# A nanobody against a response regulator

How does a protein hold a surface rich in arginine and lysine? These flexible, positively charged side chains are comfortable in water, so a binder must repay the cost of burying them. Our target, a response regulator transcription factor from Eubacteriales (possibly a single domain of it), poses this problem, and our binder is a nanobody. Every structure and binding outcome here is computed, with no experiment behind it.

Target: MLKQRIKAVLRRTNLVDNELFVYEDITIDFNKMDVKKNGITIKLTAKEYRLLELLVKNSGQVLTRRTIPEKLWDTDGNFVDENALNVNIRRLRKKIEDDSKNPKYIITVFSIGYTWGKTS

Starting nanobody: QVQLQESGGGLVQAGGSLRLSCAASGSISSLNIVDWDRQAPGKQRELVATILKDGSTEYADSVKGRFTISRDNAKNTVYLQMNSLKPEDTAVYYCNADRFRYGLPGNEYWGQGTQVTVSS

This is the structural model for those sequences.
Amino acid sequence: MLKQRIKAVLRRTNLVDNELFVYEDITIDFNKMDVKKNGITIKLTAKEYRLLELLVKNSGQVLTRRTIPEKLWDTDGNFVDENALNVNIRRLRKKIEDDSKNPKYIITVFSIGYTWGKTS
Amino acid sequence: QVQLQESGGGLVQAGGSLRLSCAASGSISSLNIVDWDRQAPGKQRELVATILKDGSTEYADSVKGRFTISRDNAKNTVYLQMNSLKPEDTAVYYCNADRFRYGLPGNEYWGQGTQVTVSS
Repeated sequence: MLKQRIKAVLRRTNLVDNELFVYEDITIDFNKMDVKKNGITIKLTAKEYRLLELLVKNSGQVLTRRTIPEKLWDTDGNFVDENALNVNIRRLRKKIEDDSKNPKYIITVFSIGYTWGKTS
Repeated sequence: QVQLQESGGGLVQAGGSLRLSCAASGSISSLNIVDWDRQAPGKQRELVATILKDGSTEYADSVKGRFTISRDNAKNTVYLQMNSLKPEDTAVYYCNADRFRYGLPGNEYWGQGTQVTVSS
């Protein structure tokens, strides 16, 4: 509780902090590629971090199961396995969700893909 | 429906070995991923080892060379062979799995956990 209040005050006093993302108990420093949950640094693999960054930077959009691998792993046009997406979503949820079975950050949009944050 | 049950935990001296078992009530050949996670008191849950449906494996750096994950489809069981155990391996070990379903939330399955205690 107190750490969240301190973060909120610091964010309001630093309006030019364009490389810091805060949502609920998640904080991302894009310059340092540092992710914190409830104030505690969590270690992500490079693939997990890129997946998190993609979802967060496209908050408000539903990214399709086809689009996500193309943006993350196919930087030179190569196709990647859709099973790899499933594995990385599972691993990222296990690290950032309070309950990966009932996610509140990485939301499945039935038959389409994934989005960051609240569903409909 | 798959249910998972861990066994094989216990008290062991440093340098010793244990073999954990994760027995499934259904066929493990239908599971796309099986993980062993662990959680020590006061610490975050961490991934220890992964085995995918195609047989490929991954390990946390802290256990590489000491732990081996394997599966026996005939016995519907996934194993974690733990050698050269250290006091820092003391934790509750959880078996968990997922059957990825395209376009739908995955079906996650979790065991109850088995305690491993490594005395110095």

Numbering runs sequentially along each chain, not by an antibody scheme. At the start, the binder's Asp35, Asp37, Glu58, Asp98 and Glu108 form salt bridges to a target helix bearing Arg90, Arg91 and Lys94. Each design is compared with the template, the best binder so far.

## 1. F100G and Y102E

Let's talk about F100G with Y102E, which is predicted to hurt binding. In the binder's CDR3 loop, Phe100 rests against target Asn83, Asn86 and Val87, and Tyr102 against target Arg65 and Glu82. With both rings gone, the variant has no reliable placement. Lost packing is a plausible cause, but we cannot blame either swap alone.

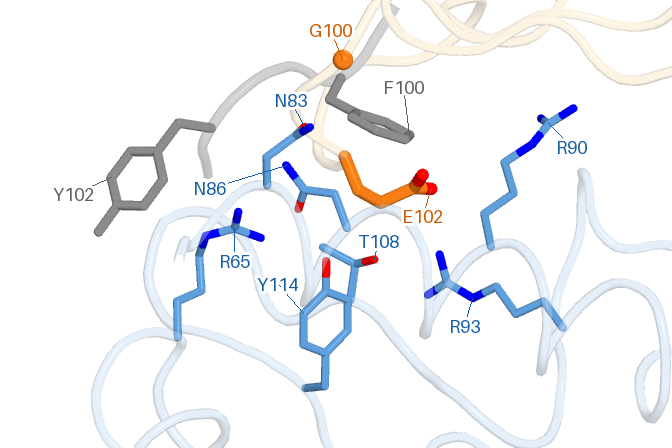
F100G and Y102E overlaid on the template's pose near target Arg65, Asn83 and Asn86, with old side chains gray, new ones orange and target residues blue. The close-ups each come from a single predicted structure, whose polar contacts are dashed; the text goes by what most predictions agree on, which may be fewer bonds.

## 2. E58Q and F100A

The predicted grip of the E58Q, F100A variant loosens sharply. Glutamine removes the CDR2 charge that pairs with target Arg91, and alanine removes the ring lying along the helix. No convincing complex emerges, and either loss could be responsible.

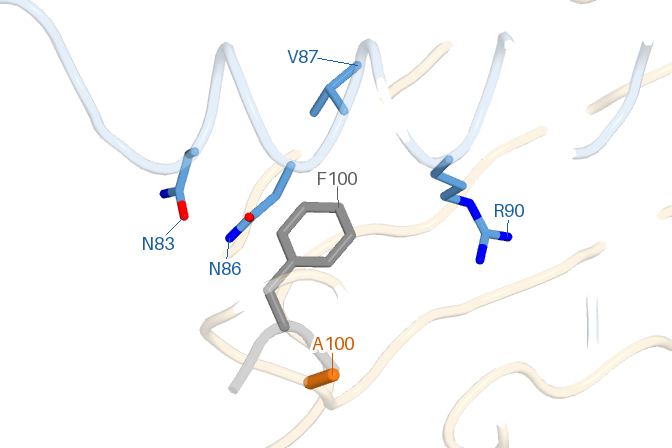
F100A beside target Asn83, Asn86, Val87 and Arg90.

## 3. Y102D and L104K

When Y102D and L104K are applied, modelled contact with the target strengthens. Asp102 only grazes target Arg65, Phe110 and Ser111, while Lys104 gives up leucine's packing on Phe110 and brushes Thr108. Elsewhere, binder Asn96 gains a backbone hydrogen bond to Arg90, and Phe100 leaves Asn83. These faint contacts do not explain the gain. Both swaps enter the template.

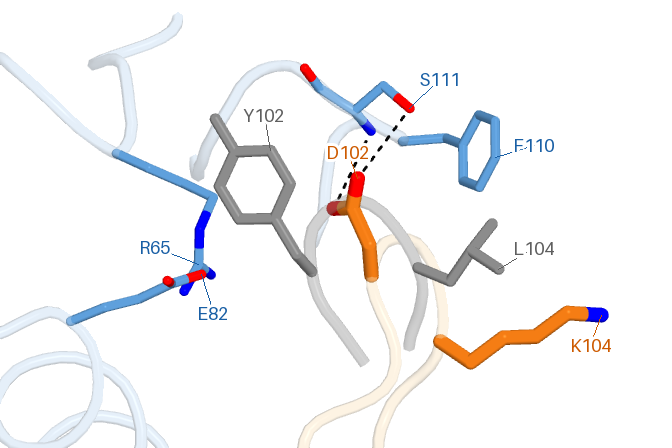
Y102D and L104K with target Arg65, Glu82, Phe110 and Ser111.

## 4. P105V

Consider P105V, which is predicted to help binding. The CDR3 proline touches target Pro103, whereas valine settles against Asn86, Ile89 and Arg90 on the helix. Its branched, nonpolar side chain probably suits that surface, and unlike proline it has a backbone NH available for hydrogen bonding. Binder Asp98 loses its salt bridge to Arg90, but Glu108 gains contacts with target Ser100 and Lys101. Val105 is carried forward.

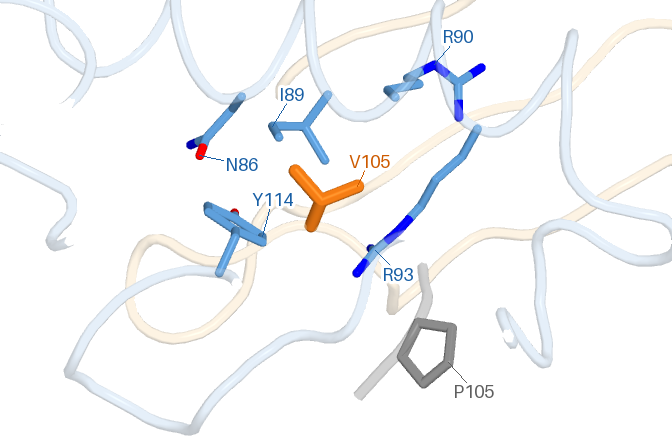
P105V, with the old binder overlaid on the new pose, near target Asn86, Ile89 and Arg90.

## 5. K104L

The computed grip of the K104L variant tightens. Lysine merely skims the target, while the restored leucine nestles among Arg65, Thr108, Phe110, Gly113 and Tyr114. A nonpolar side chain is likely easier to bury here than a positive charge beside arginine. Binder Ile33, Leu47 and Leu52 also gain helix contacts, although Phe100 loses some. Leu104 joins Asp102 and Val105 in the template.

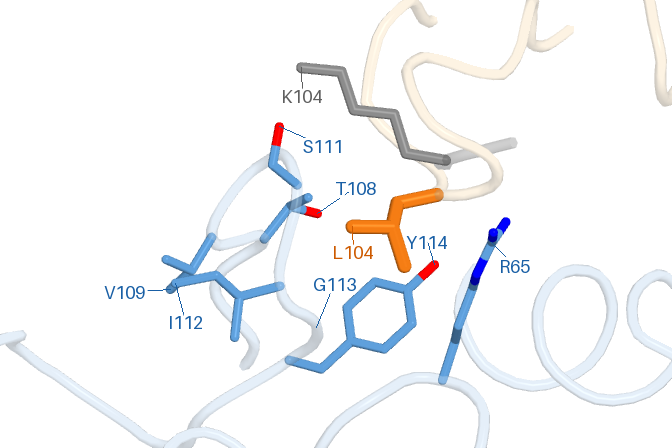
K104L among target Arg65, Thr108, Gly113 and Tyr114.

## 6. I33V

With I33V, predicted binding stays about the same. In CDR1, isoleucine touches target Asn86, Val87 and Arg90, while the shorter valine reaches only Arg90. The extra reach apparently adds little, and the template keeps Ile33.

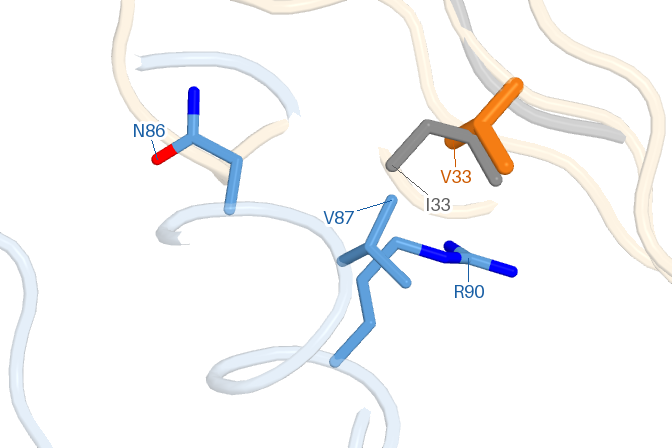
I33V beside target Asn86, Val87 and Arg90.

## 7. D98G

Now take D98G, which makes little difference to predicted binding. In the current template, CDR3 Asp98 again forms a salt bridge with target Arg90, and glycine hardly reaches that residue. Binder Asp35 also pairs with Arg90, which may make this charge dispensable. The template is unchanged.

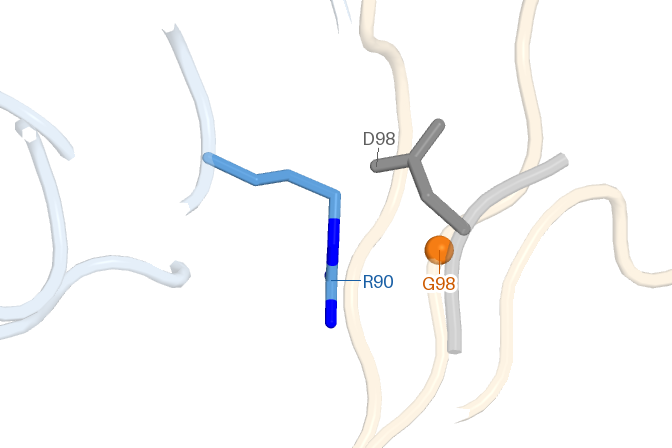
D98G beside target Arg90.

## 8. A97R and R101H

The modelled grip of the A97R, R101H variant loosens sharply. In the template's CDR3, Ala97 makes a backbone hydrogen bond to target Arg90, and Arg101 lies against target Phe110. The variant cannot be placed reliably. A bulky cation near Arg90 could be the problem, but so could the change at 101.

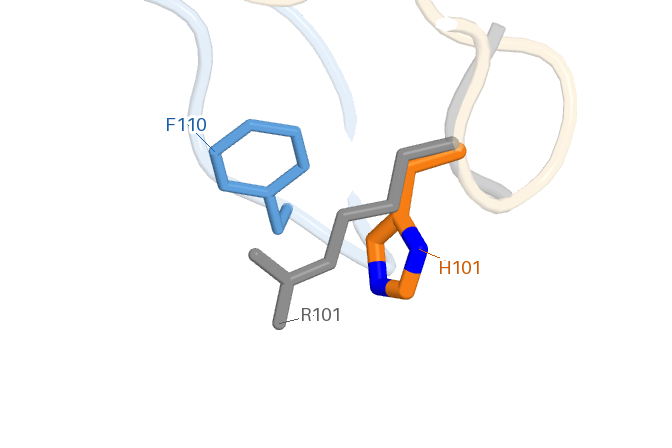
R101H beside target Phe110.

## 9. E58Y and L104I

When E58Y and L104I are applied, contact with the target is expected to weaken greatly. Tyrosine only brushes target Arg91, where glutamate made a salt bridge. Isoleucine, branching closer to the backbone than leucine, keeps target Arg65 and Tyr114 but loses Thr108, Phe110 and Gly113. Charge pairing and fit suffer together, so their costs cannot be separated.

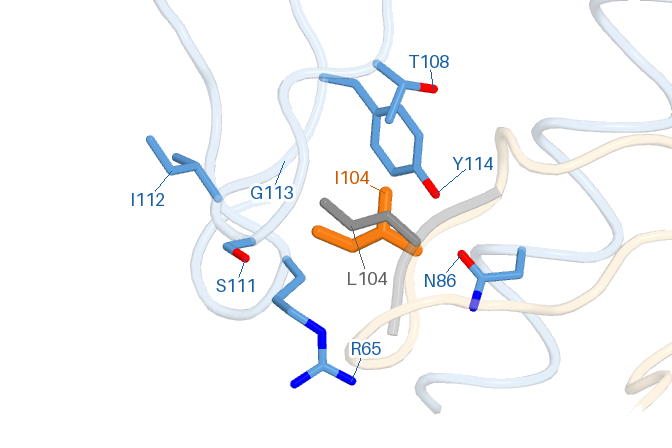
L104I near target Arg65, Thr108, Gly113 and Tyr114.

## 10. R101Y and D102S

Let's turn to R101Y with D102S, a pair predicted to hurt binding badly. By now, the template's Asp102 hydrogen bonds to target Arg65 and Ser111, beside Arg101 on Phe110. Neither replacement keeps a steady contact, and binder Val105 loses its hold on target Arg90 and Thr108. The pair seems to unsettle the surrounding loop.

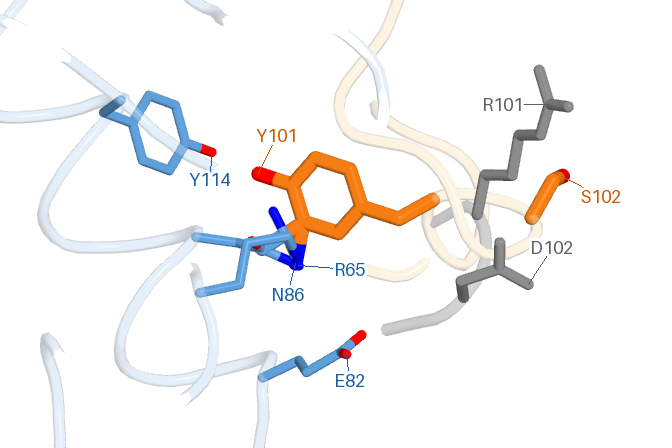
R101Y and D102S, with the old binder overlaid on the new pose, near target Arg65, Glu82 and Asn86.

## 11. A97L

The predicted grip of the A97L variant loosens drastically. Alanine meets target Arg90 through a backbone hydrogen bond, which leucine could in principle keep, yet no dependable pose is found. Perhaps the larger side chain distorts the base of CDR3.

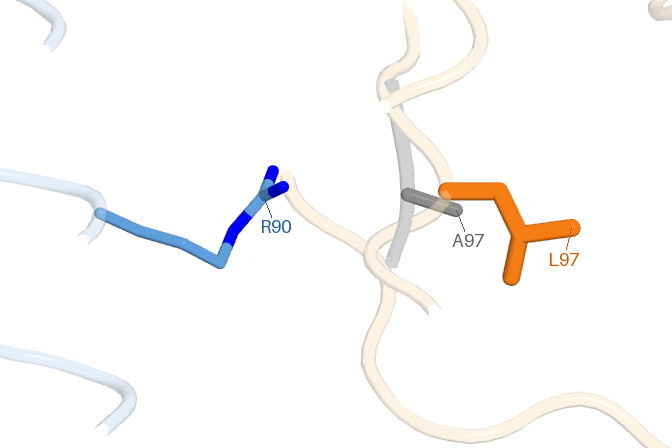
A97L overlaid on the template's pose beside target Arg90.

## 12. D98Q

When D98Q is applied, modelled binding should persist largely unchanged. Glutamine still lies against target Arg90, trading the salt bridge for a hydrogen bond. As with glycine, the charge here appears optional. The template retains Asp98.

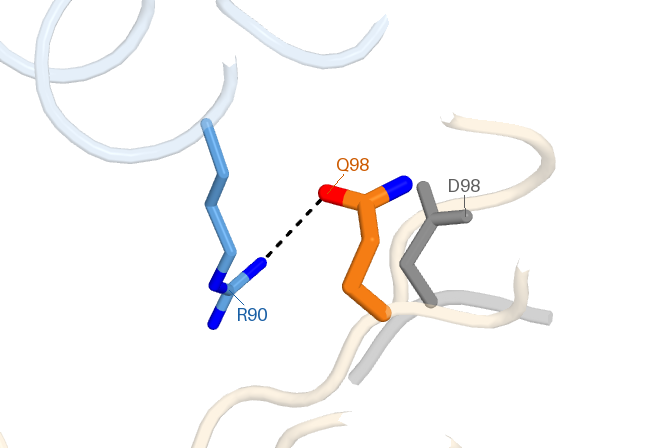
D98Q beside target Arg90.

## 13. N96W

Next is N96W, which is predicted to hurt binding severely. At the base of CDR3, asparagine hydrogen bonds to target Arg90 and Lys94. With tryptophan there is no credible complex, probably because its large ring cannot fill the role of a compact amide between these charges.

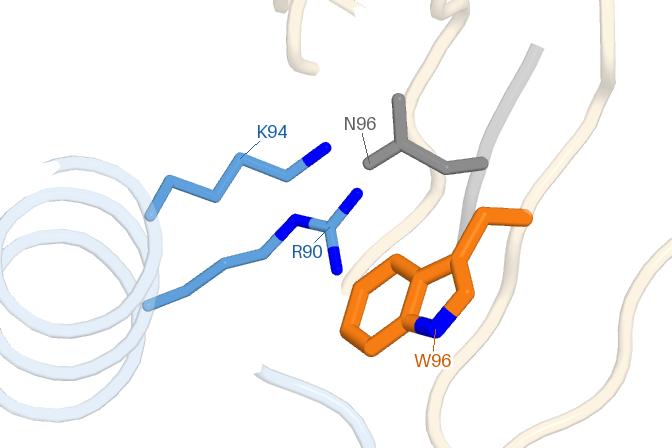
N96W beside target Arg90 and Lys94.

## 14. A97V

The computed grip of the A97V variant loosens sharply. As with leucine, the template's pose, with its backbone bond to target Arg90, is no longer reliably recovered. Valine adds just two carbons, which suggests very little spare room here.

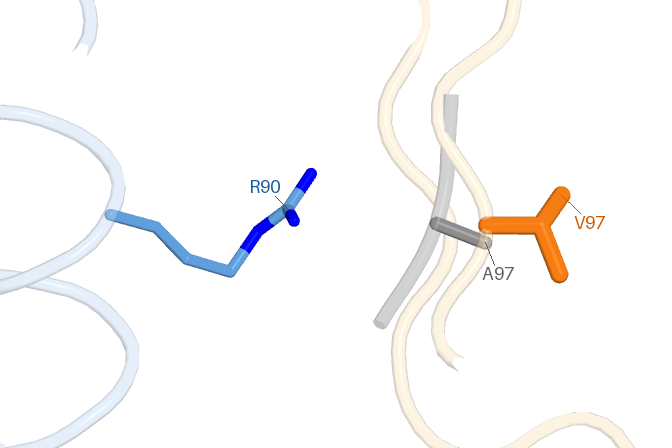
A97V overlaid on the template's pose beside target Arg90.

## 15. L104Y

When L104Y is applied, predicted contact with the target weakens. Tyrosine keeps most of leucine's partners, adds target Ser111 and Ile112, and hydrogen bonds to the Ile112 backbone. However, it loses Phe110, and binder Asp102 stops packing against Ser111. The ring may nudge the loop out of position: touching more residues need not mean fitting better.

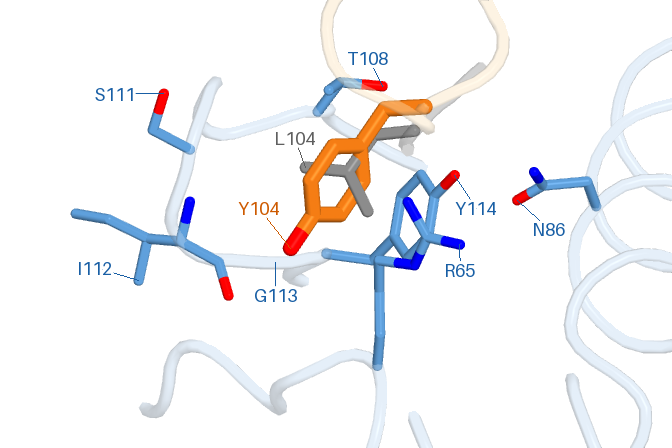
L104Y among target Arg65, Ser111, Ile112 and Tyr114.

## 16. E108K

Let's look at E108K, which is predicted to hurt binding badly. CDR3 Glu108 hydrogen bonds to target Ser100 and lies against Ser100 and Lys101. Lysine keeps the packing but loses the bond, and it brings a positive charge close to target Arg90 and Lys94. Repulsion is the likely cost.

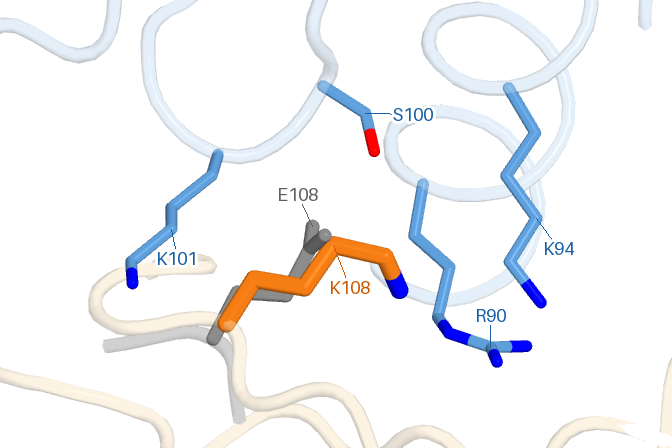
E108K with target Arg90, Lys94, Ser100 and Lys101.

## 17. E108R

The modelled grip of the E108R variant also loosens sharply. Glutamate's contacts with target Ser100 and Lys101 give way to no trustworthy pose at all. Together with the lysine result, this points to positive charge as the problem.

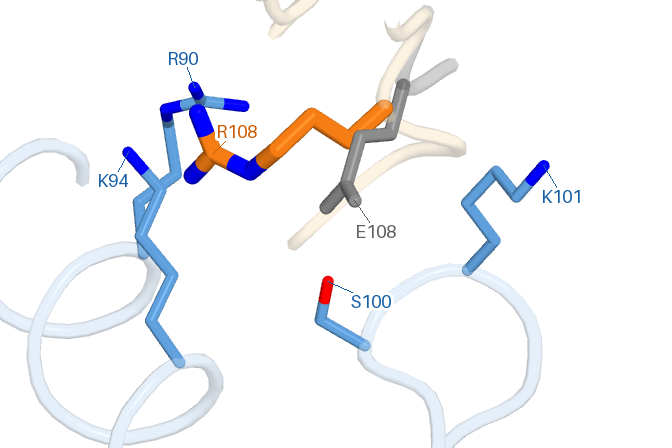
E108R overlaid on the template's pose near target Arg90, Lys94, Ser100 and Lys101.

## What this target wants

The best binder is design 5, which differs from the start by Y102D and P105V. It has a confidently modelled interface and far better predicted binding than the starting nanobody.

Final nanobody: QVQLQESGGGLVQAGGSLRLSCAASGSISSLNIVDWDRQAPGKQRELVATILKDGSTEYADSVKGRFTISRDNAKNTVYLQMNSLKPEDTAVYYCNADRFRDGLVGNEYWGQGTQVTVSS

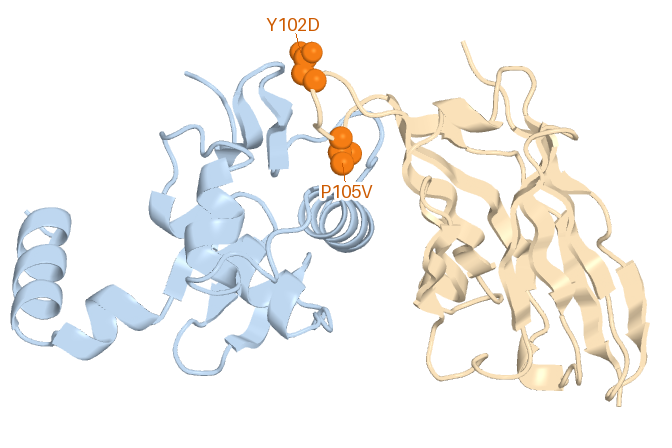
The final complex, with the target pale blue, the binder pale orange and the changed side chains as orange spheres.

The predictions favor acidic and compact polar side chains facing the target's basic helix. Binder Asp35, Asp37 and Glu58 supply salt bridges, though none is tested alone, and Asn96 supplies hydrogen bonds to target Arg90 and Lys94. Nearby, Glu108 is strongly preferred to a basic residue.

They also favor a closely fitted CDR3, with valine at 105 against the helix and leucine at 104 between target Arg65 and Tyr114. Binder Phe100, Arg101 and Asp102 are worth keeping, although the evidence comes only from paired swaps. Position 33 accepts valine, and position 98 can do without its charge.

The changes to avoid, by these predictions, are positive charge at binder position 108, lysine or tyrosine at 104, tryptophan at 96, and added bulk at 97.